# A nanobody against the exodeoxyribonuclease V beta chain

The surface covered by the starting nanobody was a largely hydrophobic stretch of beta strands and an adjoining loop on the exodeoxyribonuclease V beta chain of Enterobacterales. All structures and binding outcomes described here were computed, not measured.

Target sequence: MVFCWQGKYYLLDYKSNWLGEDSSAYTQPAMAQAMAEHRYDLQYQLYTLALHRYLRHRLADYDYQRHFGGVIYLFLRGVAAEHPGNGIFSCRPDGELVMGMDRLFSGVSRATEAEQ

Starting nanobody: QVQLQESGGGLVQAGGSLRLSCAASGNDGLIITMGWYRQAPGKERELVASILIFGLTNYADSVKGRFTISRDNAKNTVYLQMNSLKPEDTAVYYCAAVPLGQPKSYSGYFGSTTYWGQGTQVTVSS

Co-folded model of the target and the binder:
């Protein structure tokens, strides 16, 4: 899901992963491990690139630092107010990483077109 | 870094009302969840109410129907309307906020850090 808040765009996704019986199991290290094991780290990087390219097309004054807010994953089984922060995994992909991926995918496309 | 400024505490007679406010500053990004916690002398800190950015709320059973949490996303401010106050509601009330996490680094998968206010005293006399 994509939403806009105060001029910045965010990616939000809900996960139903089982990390334990209650919210106490949904610590930042446990969620980070689940993100890596299920390749959600790759997923949100690709979604970030897709949104970056879309916003560059749609916004005349687009700037990643100004317009991209971050990625939020809610582990629904672990979100509990008794443990604030548990079940809430979020990050903002490094702009150099996103622009590097953008160049790589553009370079692959250019190389493919040149071979034609 | 988030700074939290609480206000609205005080002394009130049982059956009365108070409205707590907590403004978050020092962060130009999204605050994913905000909430109120309380600690009476000699007791552990406990949840009162929390609210996510999309308005999903959670309340302690002891305050359901009496307290209402709300937030103003434009101001990054959370409110707690406390009605029908009882002497057992007497405590220091703390604001908490969970902002968007920092970018991933070589050393960390750190998502969000919980920030806490300094607390505001609520005293309910019988």
């Amino acid at each position: 899901m994509v939403f806009c808040w105060q001029g910045k765009y965010y990616l939000l996704d809900y996960k139903s992963n089982w990390l334990g019986e209650d919210s106490s199991a949904y610590t930042q290290p446990a969620m980070a491990q689940a993100m890596a094991e299920h390749r959600y780290d790759l997923q949100y990087q690709l979604y970030t690139l897709a949104l970056h390219r879309y916003l560059r097309h749609r916004l005349a004054d687009y700037d990643y630092q100004r317009h991209f807010g971050g990625v939020i994953y809610l582990f629904l089984r672990g979100v509990a107010a008794e443990h604030p922060g548990n079940g809430i995994f979020s990050c903002r992909p490094d702009g150099e990483l996103v622009m590097g991926m953008d160049r790589l995918f553009s370079g692959v496309s250019r190389a493919t077109e040149a071979e034609q | 870094q988030v700074q939290l400024q609480e206000s609205g505490g005080g002394l009130v007679q049982a059956g009365g009302s108070l409205r707590l406010s907590c403004a978050a500053s020092g962060n130009d990004g999204l605050i994913i969840t905000m909430g109120w916690y309380r600690q009476a002398p000699g007791k552990e800190r406990e949840l009162v109410a929390s609210i996510l950015i999309f308005g999903l709320t959670n309340y302690a059973d002891s305050v359901k129907g009496r307290f209402t949490i709300s937030r103003d996303n434009a101001k990054n401010t959370v409110y707690l309307q406390m009605n029908s106050l009882k002497p057992e509601d007497t405590a220091v009330y703390y604001c908490a906020a969970v902002p968007l996490g920092q970018p991933k680094s070589y050393s960390g998968y750190f998502g969000s850090t919980t920030y806490w206010g300094q607390g505001t005293q609520v005293t309910v006399s019988s």

Numbering is sequential along each chain, and residues belong to the binder unless assigned to the target. Of the three binding loops, CDR1 and CDR2 covered the target's Phe3, CDR1 and CDR3 shared its Ile72, and CDR3 joined the framework around its Pro84. Each candidate was made from, and compared with, the best design so far, called the baseline.

## 1. Position 109

Changing tyrosine 109 to glycine made no appreciable difference to predicted complex formation. The CDR3 ring had only grazed the target's Gln28, Ala32 and Phe89, so there was apparently little to lose. Tyrosine stayed.

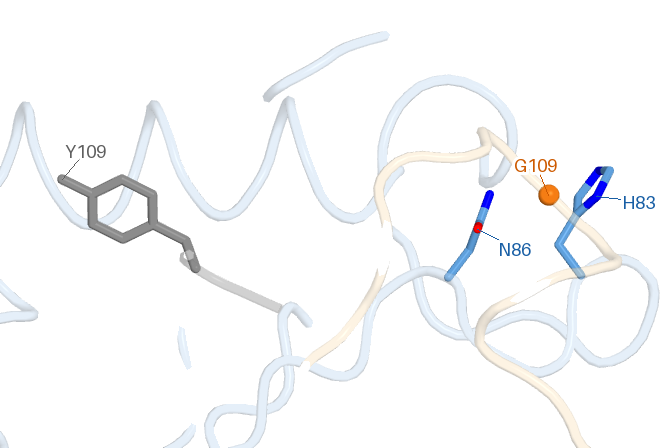
Tyrosine 109 (gray, old binder overlaid on the new pose) to glycine (orange), with target His83 and Asn86 (blue). In every panel, a dashed line is a polar contact in that particular model; the text counts only contacts that most of the models share.

## 2. Position 104

Had the binder adopted lysine 104 to methionine, the expected result would have been much the same binding. Neither side chain made lasting contact with the target, and the change was set aside.

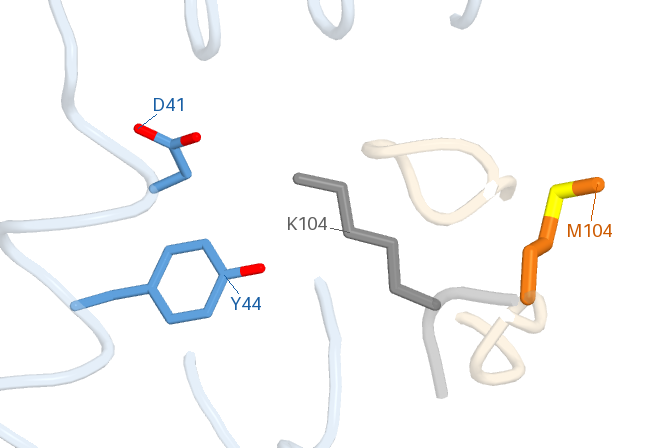
Lysine 104 to methionine, with target Asp41 and Tyr44.

## 3. Positions 32 and 100

For isoleucine 32 to tyrosine with leucine 100 to methionine, the computed verdict was an impaired binder. Both original residues had rested on the target's Ile72. Tyrosine may have been too bulky there, but the candidate could not be placed reliably enough to tell.

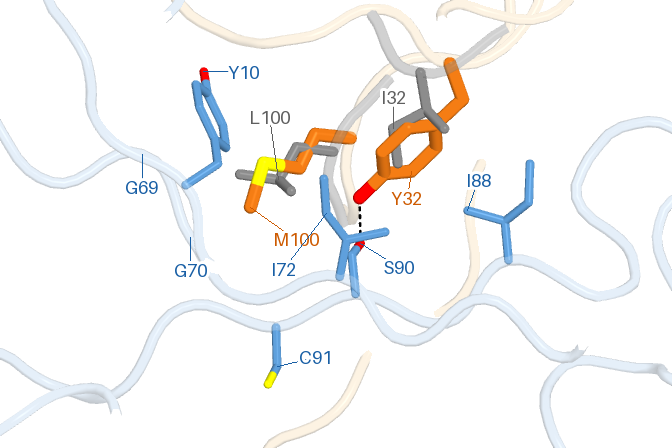
Isoleucine 32 to tyrosine and leucine 100 to methionine, with target Ile72, Ile88 and Ser90.

## 4. Position 110

Changing phenylalanine 110 to tryptophan left modelled complex formation about the same. Phenylalanine had brushed the target's Gln28 and Ser90, whereas the larger ring lay against its Cys91, Arg92 and Pro93. Extra contact brought no clear benefit, and phenylalanine remained.

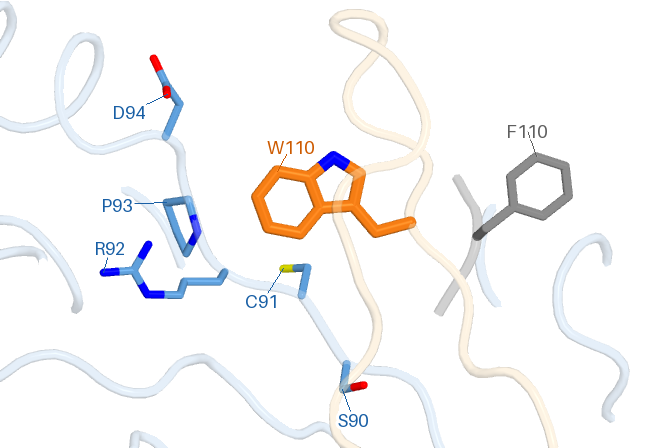
Phenylalanine 110 to tryptophan, with target Cys91, Arg92 and Pro93.

## 5. Positions 32 and 110

Had the binder taken on isoleucine 32 to serine and phenylalanine 110 to isoleucine, predicted binding would have fallen. A small polar serine seemed a poor partner for the target's Ile72 and Ile88, which Ile32 had covered, but no dependable pose emerged and neither change was tested alone.

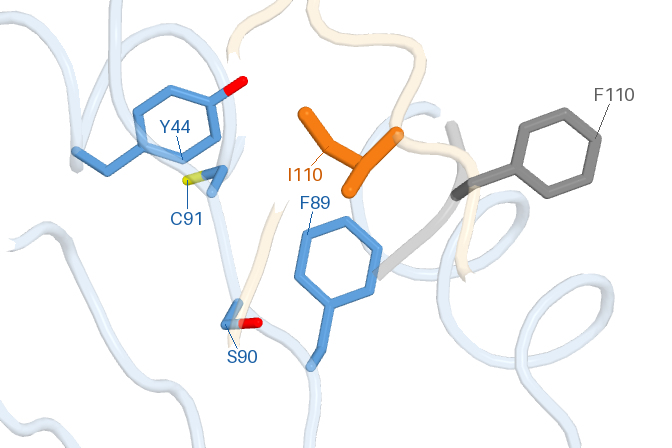
Phenylalanine 110 to isoleucine, with target Phe89, Ser90 and Cys91.

## 6. Positions 33 and 108

For threonine 33 to tyrosine with glycine 108 to tryptophan, the predicted verdict was a greatly improved binder, which became the baseline. In CDR1, Tyr33 kept threonine's contact with the target's Ile88 and also reached its Val79 and Pro84. In CDR3, where glycine had held nothing, Trp108 settled against the target's Gln45, Thr48, Pro93, Leu97, Val98 and Met101. Both rings plausibly buried nonpolar surface, though their contributions could not be separated.

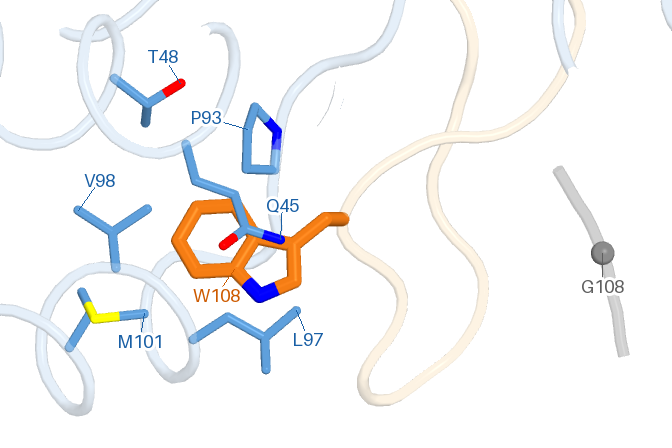
Glycine 108 to tryptophan, old binder overlaid on the new pose, with target Pro93, Leu97, Val98 and Met101.

## 7. Positions 109 and 112

Changing tyrosine 109 to arginine and serine 112 to leucine brought a loss in predicted complex formation. In this baseline Tyr109 lay against the target's Asp41, Tyr44, Phe89 and Cys91, of which arginine retained only Phe89. Leu112 traded serine's hydrogen bonds with the target's Gln28 and Ser90 for contact with its Ile88. Either exchange could have been costly.

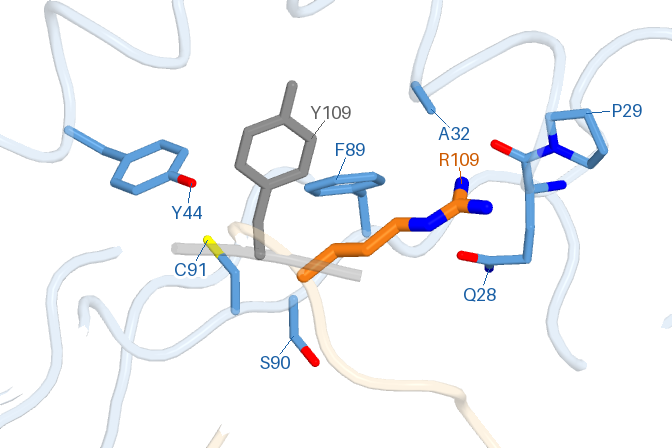
Tyrosine 109 to arginine, with target Tyr44, Phe89 and Cys91.

## 8. Positions 32 and 108

Had the binder adopted isoleucine 32 to valine and tryptophan 108 to glycine, the computed result would have been weaker binding. Valine still met the target's Ile72 and Ile88, while glycine abandoned the whole patch around its Leu97. This suggested, without proving, that the missing tryptophan was responsible.

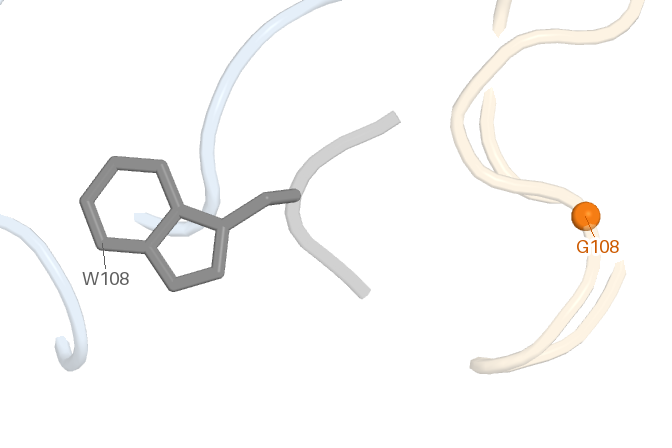
Tryptophan 108 to glycine, with the old binder overlaid on the new pose.

## 9. Positions 32 and 98

The candidate carrying isoleucine 32 to leucine and valine 98 to phenylalanine was predicted to be a poorer binder. Both positions kept their partners, including the target's Ile88, and Asp28 gained salt bridges to the target's Lys8 and Arg92. However, Ala96, Pro103 and Ser112 lost contacts, perhaps because the reshaped side chains disturbed the seating of CDR3.

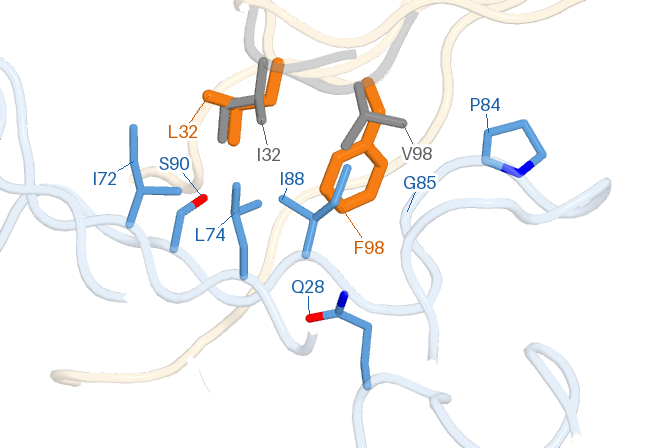
Isoleucine 32 to leucine and valine 98 to phenylalanine, with target Ile72, Pro84 and Ile88.

## 10. Positions 30, 98 and 109

Changing leucine 30 to proline, valine 98 to isoleucine and tyrosine 109 to arginine brought a gain in modelled complex formation, and all three entered the baseline. Pro30 stayed on the target's Phe3, Trp5 and Tyr10 but lost the backbone hydrogen bond to the last. Ile98 kept the target's Ile88 while leaving its Pro84 and Gly85, and Arg109 gave up tyrosine's packing to skim the target's Gln28.

These local losses did not explain the gain. The pose also shifted, however, bringing Ile32 onto the target's Leu74, Tyr33 onto its Ala81 and Tyr37 into a hydrogen bond with its Glu82.

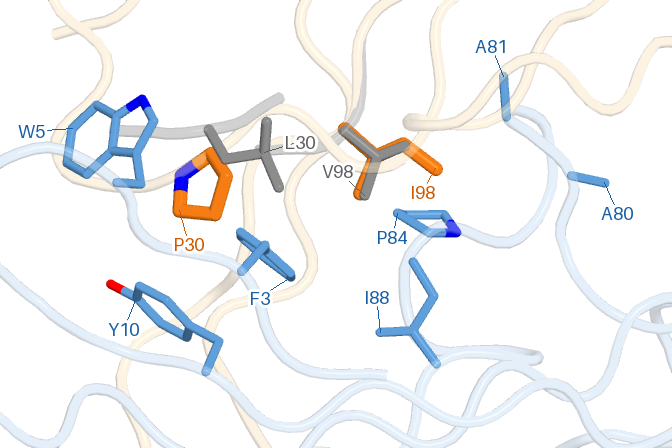
Leucine 30 to proline and valine 98 to isoleucine, old binder overlaid on the new pose, with target Phe3, Trp5, Tyr10 and Ile88.

## 11. Positions 27, 30 and 112

Had the binder taken on asparagine 27 to aspartate, proline 30 to arginine and serine 112 to glycine, predicted binding would have dropped sharply. Asn27 and Ser112 had made only glancing contacts, so suspicion fell on replacing proline with a flexible, charged residue at the target's aromatic cluster. The pose was too uncertain to confirm this.

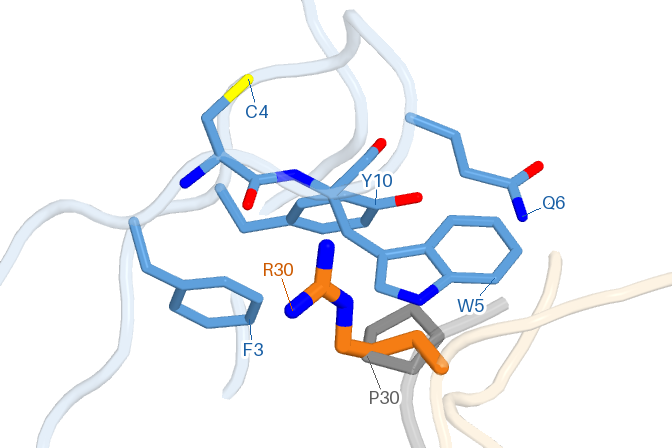
Proline 30 to arginine, variant overlaid on the earlier pose, with target Phe3, Trp5 and Tyr10.

## 12. Position 112

For serine 112 to arginine, the computed verdict was an equivalent binder, and serine stayed. Where serine had grazed the target's Pro84 and Gly85, arginine lay on its Pro84 and Ile88 and hydrogen-bonded to its Ile88 backbone and Ser90. Contacts lost by Tyr33 and Ile98 may have offset these additions.

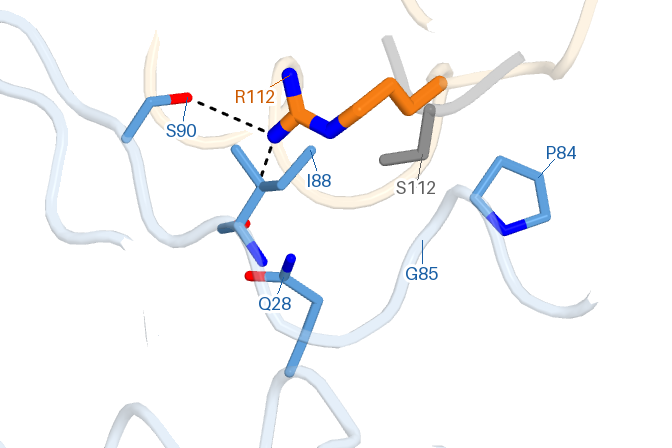
Serine 112 to arginine, with target Pro84, Ile88 and Ser90.

## 13. Positions 52, 53 and 112

Changing leucine 52 to tryptophan, isoleucine 53 to glutamine and serine 112 to valine caused a large loss in predicted complex formation. Trp52 extended beyond the target's Val79 to its Leu74 and Leu76, and Val112 reached its Ile88. Yet Gln53 replaced hydrocarbon with a polar amide beside the target's Phe3, and Ile32, Tyr33 and Tyr37 each lost an interaction. Crowding and mismatched polarity were both plausible causes.

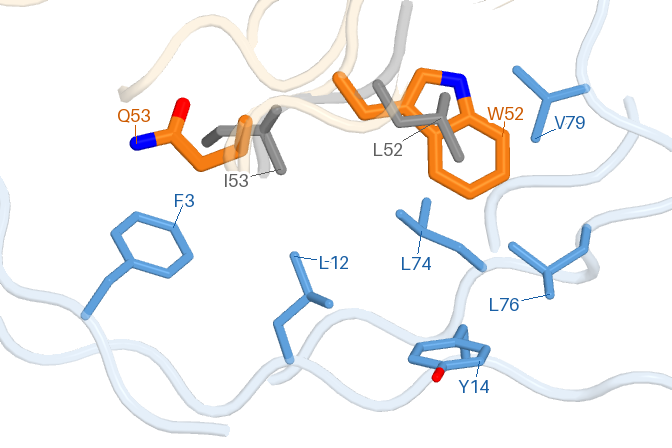
Leucine 52 to tryptophan and isoleucine 53 to glutamine, with target Phe3, Leu74, Leu76 and Val79.

## 14. Position 30

Had the binder adopted proline 30 to methionine, the expected result would have been far weaker binding. Methionine covered the same aromatic rings and restored the backbone hydrogen bond to the target's Tyr10. But the pose shifted, taking Ile32 off the target's Leu74 and Tyr33 off its Val79 and Ala80. Contacts from the earlier leucine-bearing pose returned, suggesting that proline's rigid backbone had favored the newer arrangement.

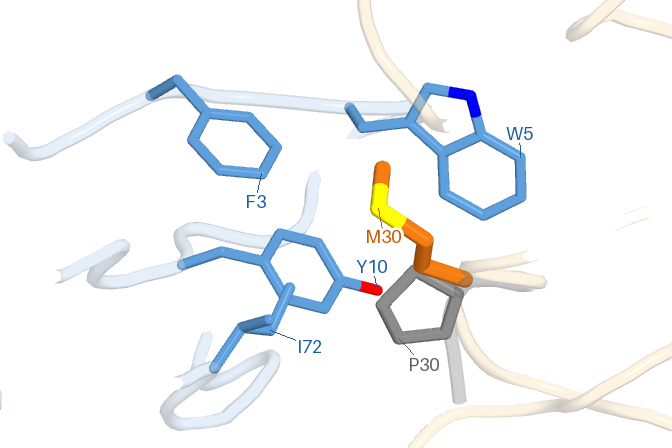
Proline 30 to methionine, old binder overlaid on the new pose, with target Phe3, Trp5 and Tyr10.

## 15. Positions 54, 110 and 114

For phenylalanine 54 to valine, phenylalanine 110 to isoleucine and threonine 114 to phenylalanine, the modelled verdict was a severely impaired binder. Phe54 had covered the target's Met1 and Phe3, Phe110 its Gln28 and Ser90, and Thr114 its Ala81 and Pro84. With no trustworthy pose, the damage could not be apportioned.

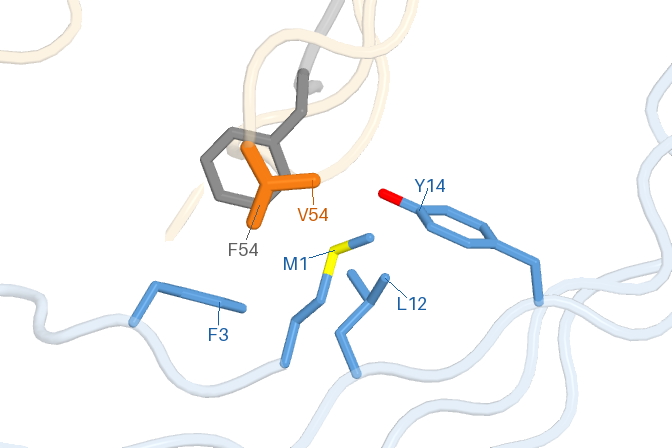
Phenylalanine 54 to valine, with target Met1, Phe3 and Leu12.

## 16. Positions 109 and 114

Changing arginine 109 to threonine and threonine 114 to phenylalanine brought a steep loss in computed complex formation. Position 109 surrendered only a faint contact. Phe114 still met the target's Ala81 and Pro84 but lacked the hydroxyl that had bonded to that alanine's backbone, and Tyr37 lost its hold on the target's Glu82. Disruption along this loop seemed the likelier cause.

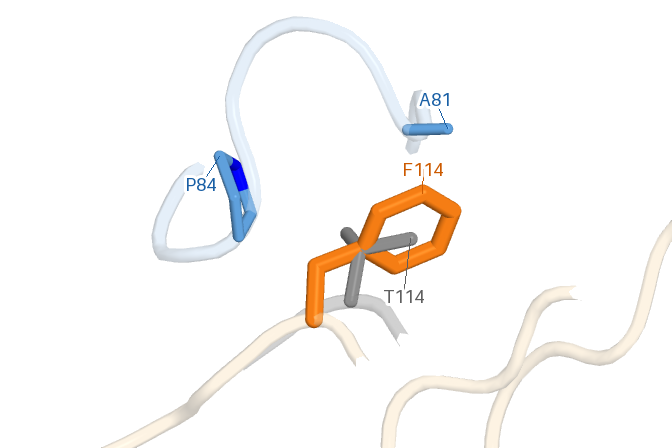
Threonine 114 to phenylalanine, with target Ala81 and Pro84.

## 17. Position 112

When the binder took on serine 112 to leucine, predicted binding improved, and the change was kept. Leucine replaced serine's marginal contacts with packing against the target's Gly85 and Ile88, while Trp108 gained the target's Pro93 and Phe110 its Gly70. Unlike arginine, it apparently filled the space without displacing neighbors. In candidate 7, the same change had come with another, in a pose where serine still made hydrogen bonds.

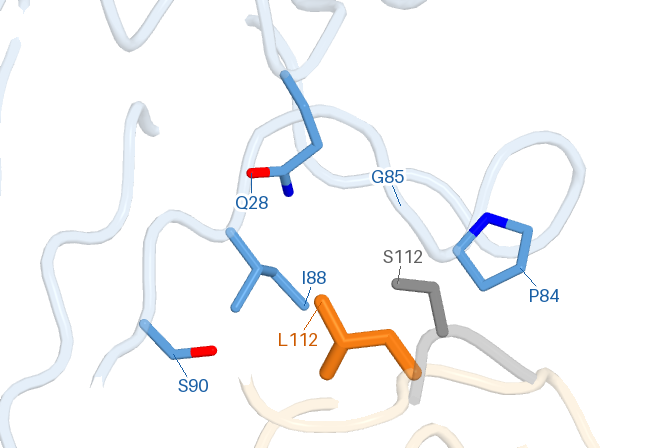
Serine 112 to leucine, with target Pro84, Gly85 and Ile88.

## The resulting design

Candidate 17 was the best overall, with far better predicted binding than the start. It carried Pro30, Tyr33, Ile98, Trp108, Arg109 and Leu112.

Final nanobody: QVQLQESGGGLVQAGGSLRLSCAASGNDGPIIYMGWYRQAPGKERELVASILIFGLTNYADSVKGRFTISRDNAKNTVYLQMNSLKPEDTAVYYCAAIPLGQPKSYSWRFGLTTYWGQGTQVTVSS

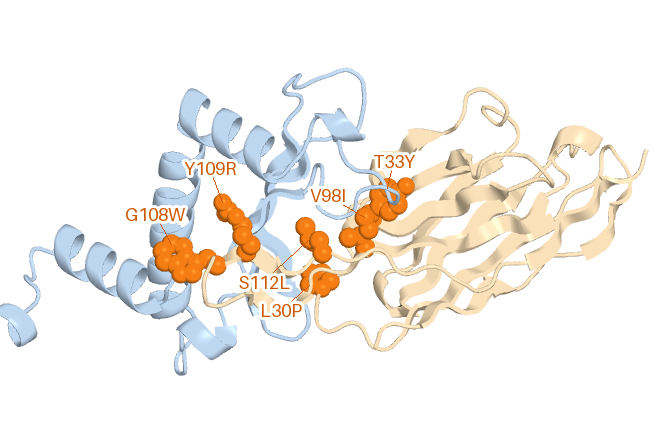
The final complex, with the target pale blue, the binder pale orange and side chains differing from the start as orange spheres.

## What the target wanted

The predictions favored nonpolar side chains across the target's strands: rigid Pro30, Ile53 and aromatic Phe54 around its Phe3, and aliphatic Ile32, Ile98, Leu100 and Leu112 over its Ile72 and Ile88. They also favored two large aromatics, introduced together: Tyr33 on the target's loop at Val79 to Ala81, and Trp108 beside its Pro93 and Leu97. The hydroxyls of Tyr37 and Thr114 supplied hydrogen bonds to the backbone of the target's Ala81.

The predictions disfavored exchanging Pro30 for a long, flexible residue. Less conclusively, since these changes came in groups, they disfavored replacing Ile32, enlarging positions 52 or 114, making position 53 polar, and removing the rings at 54 or 108. Added contact alone did not ensure better predicted binding, and a new side chain had to be judged by its effect on the whole pose.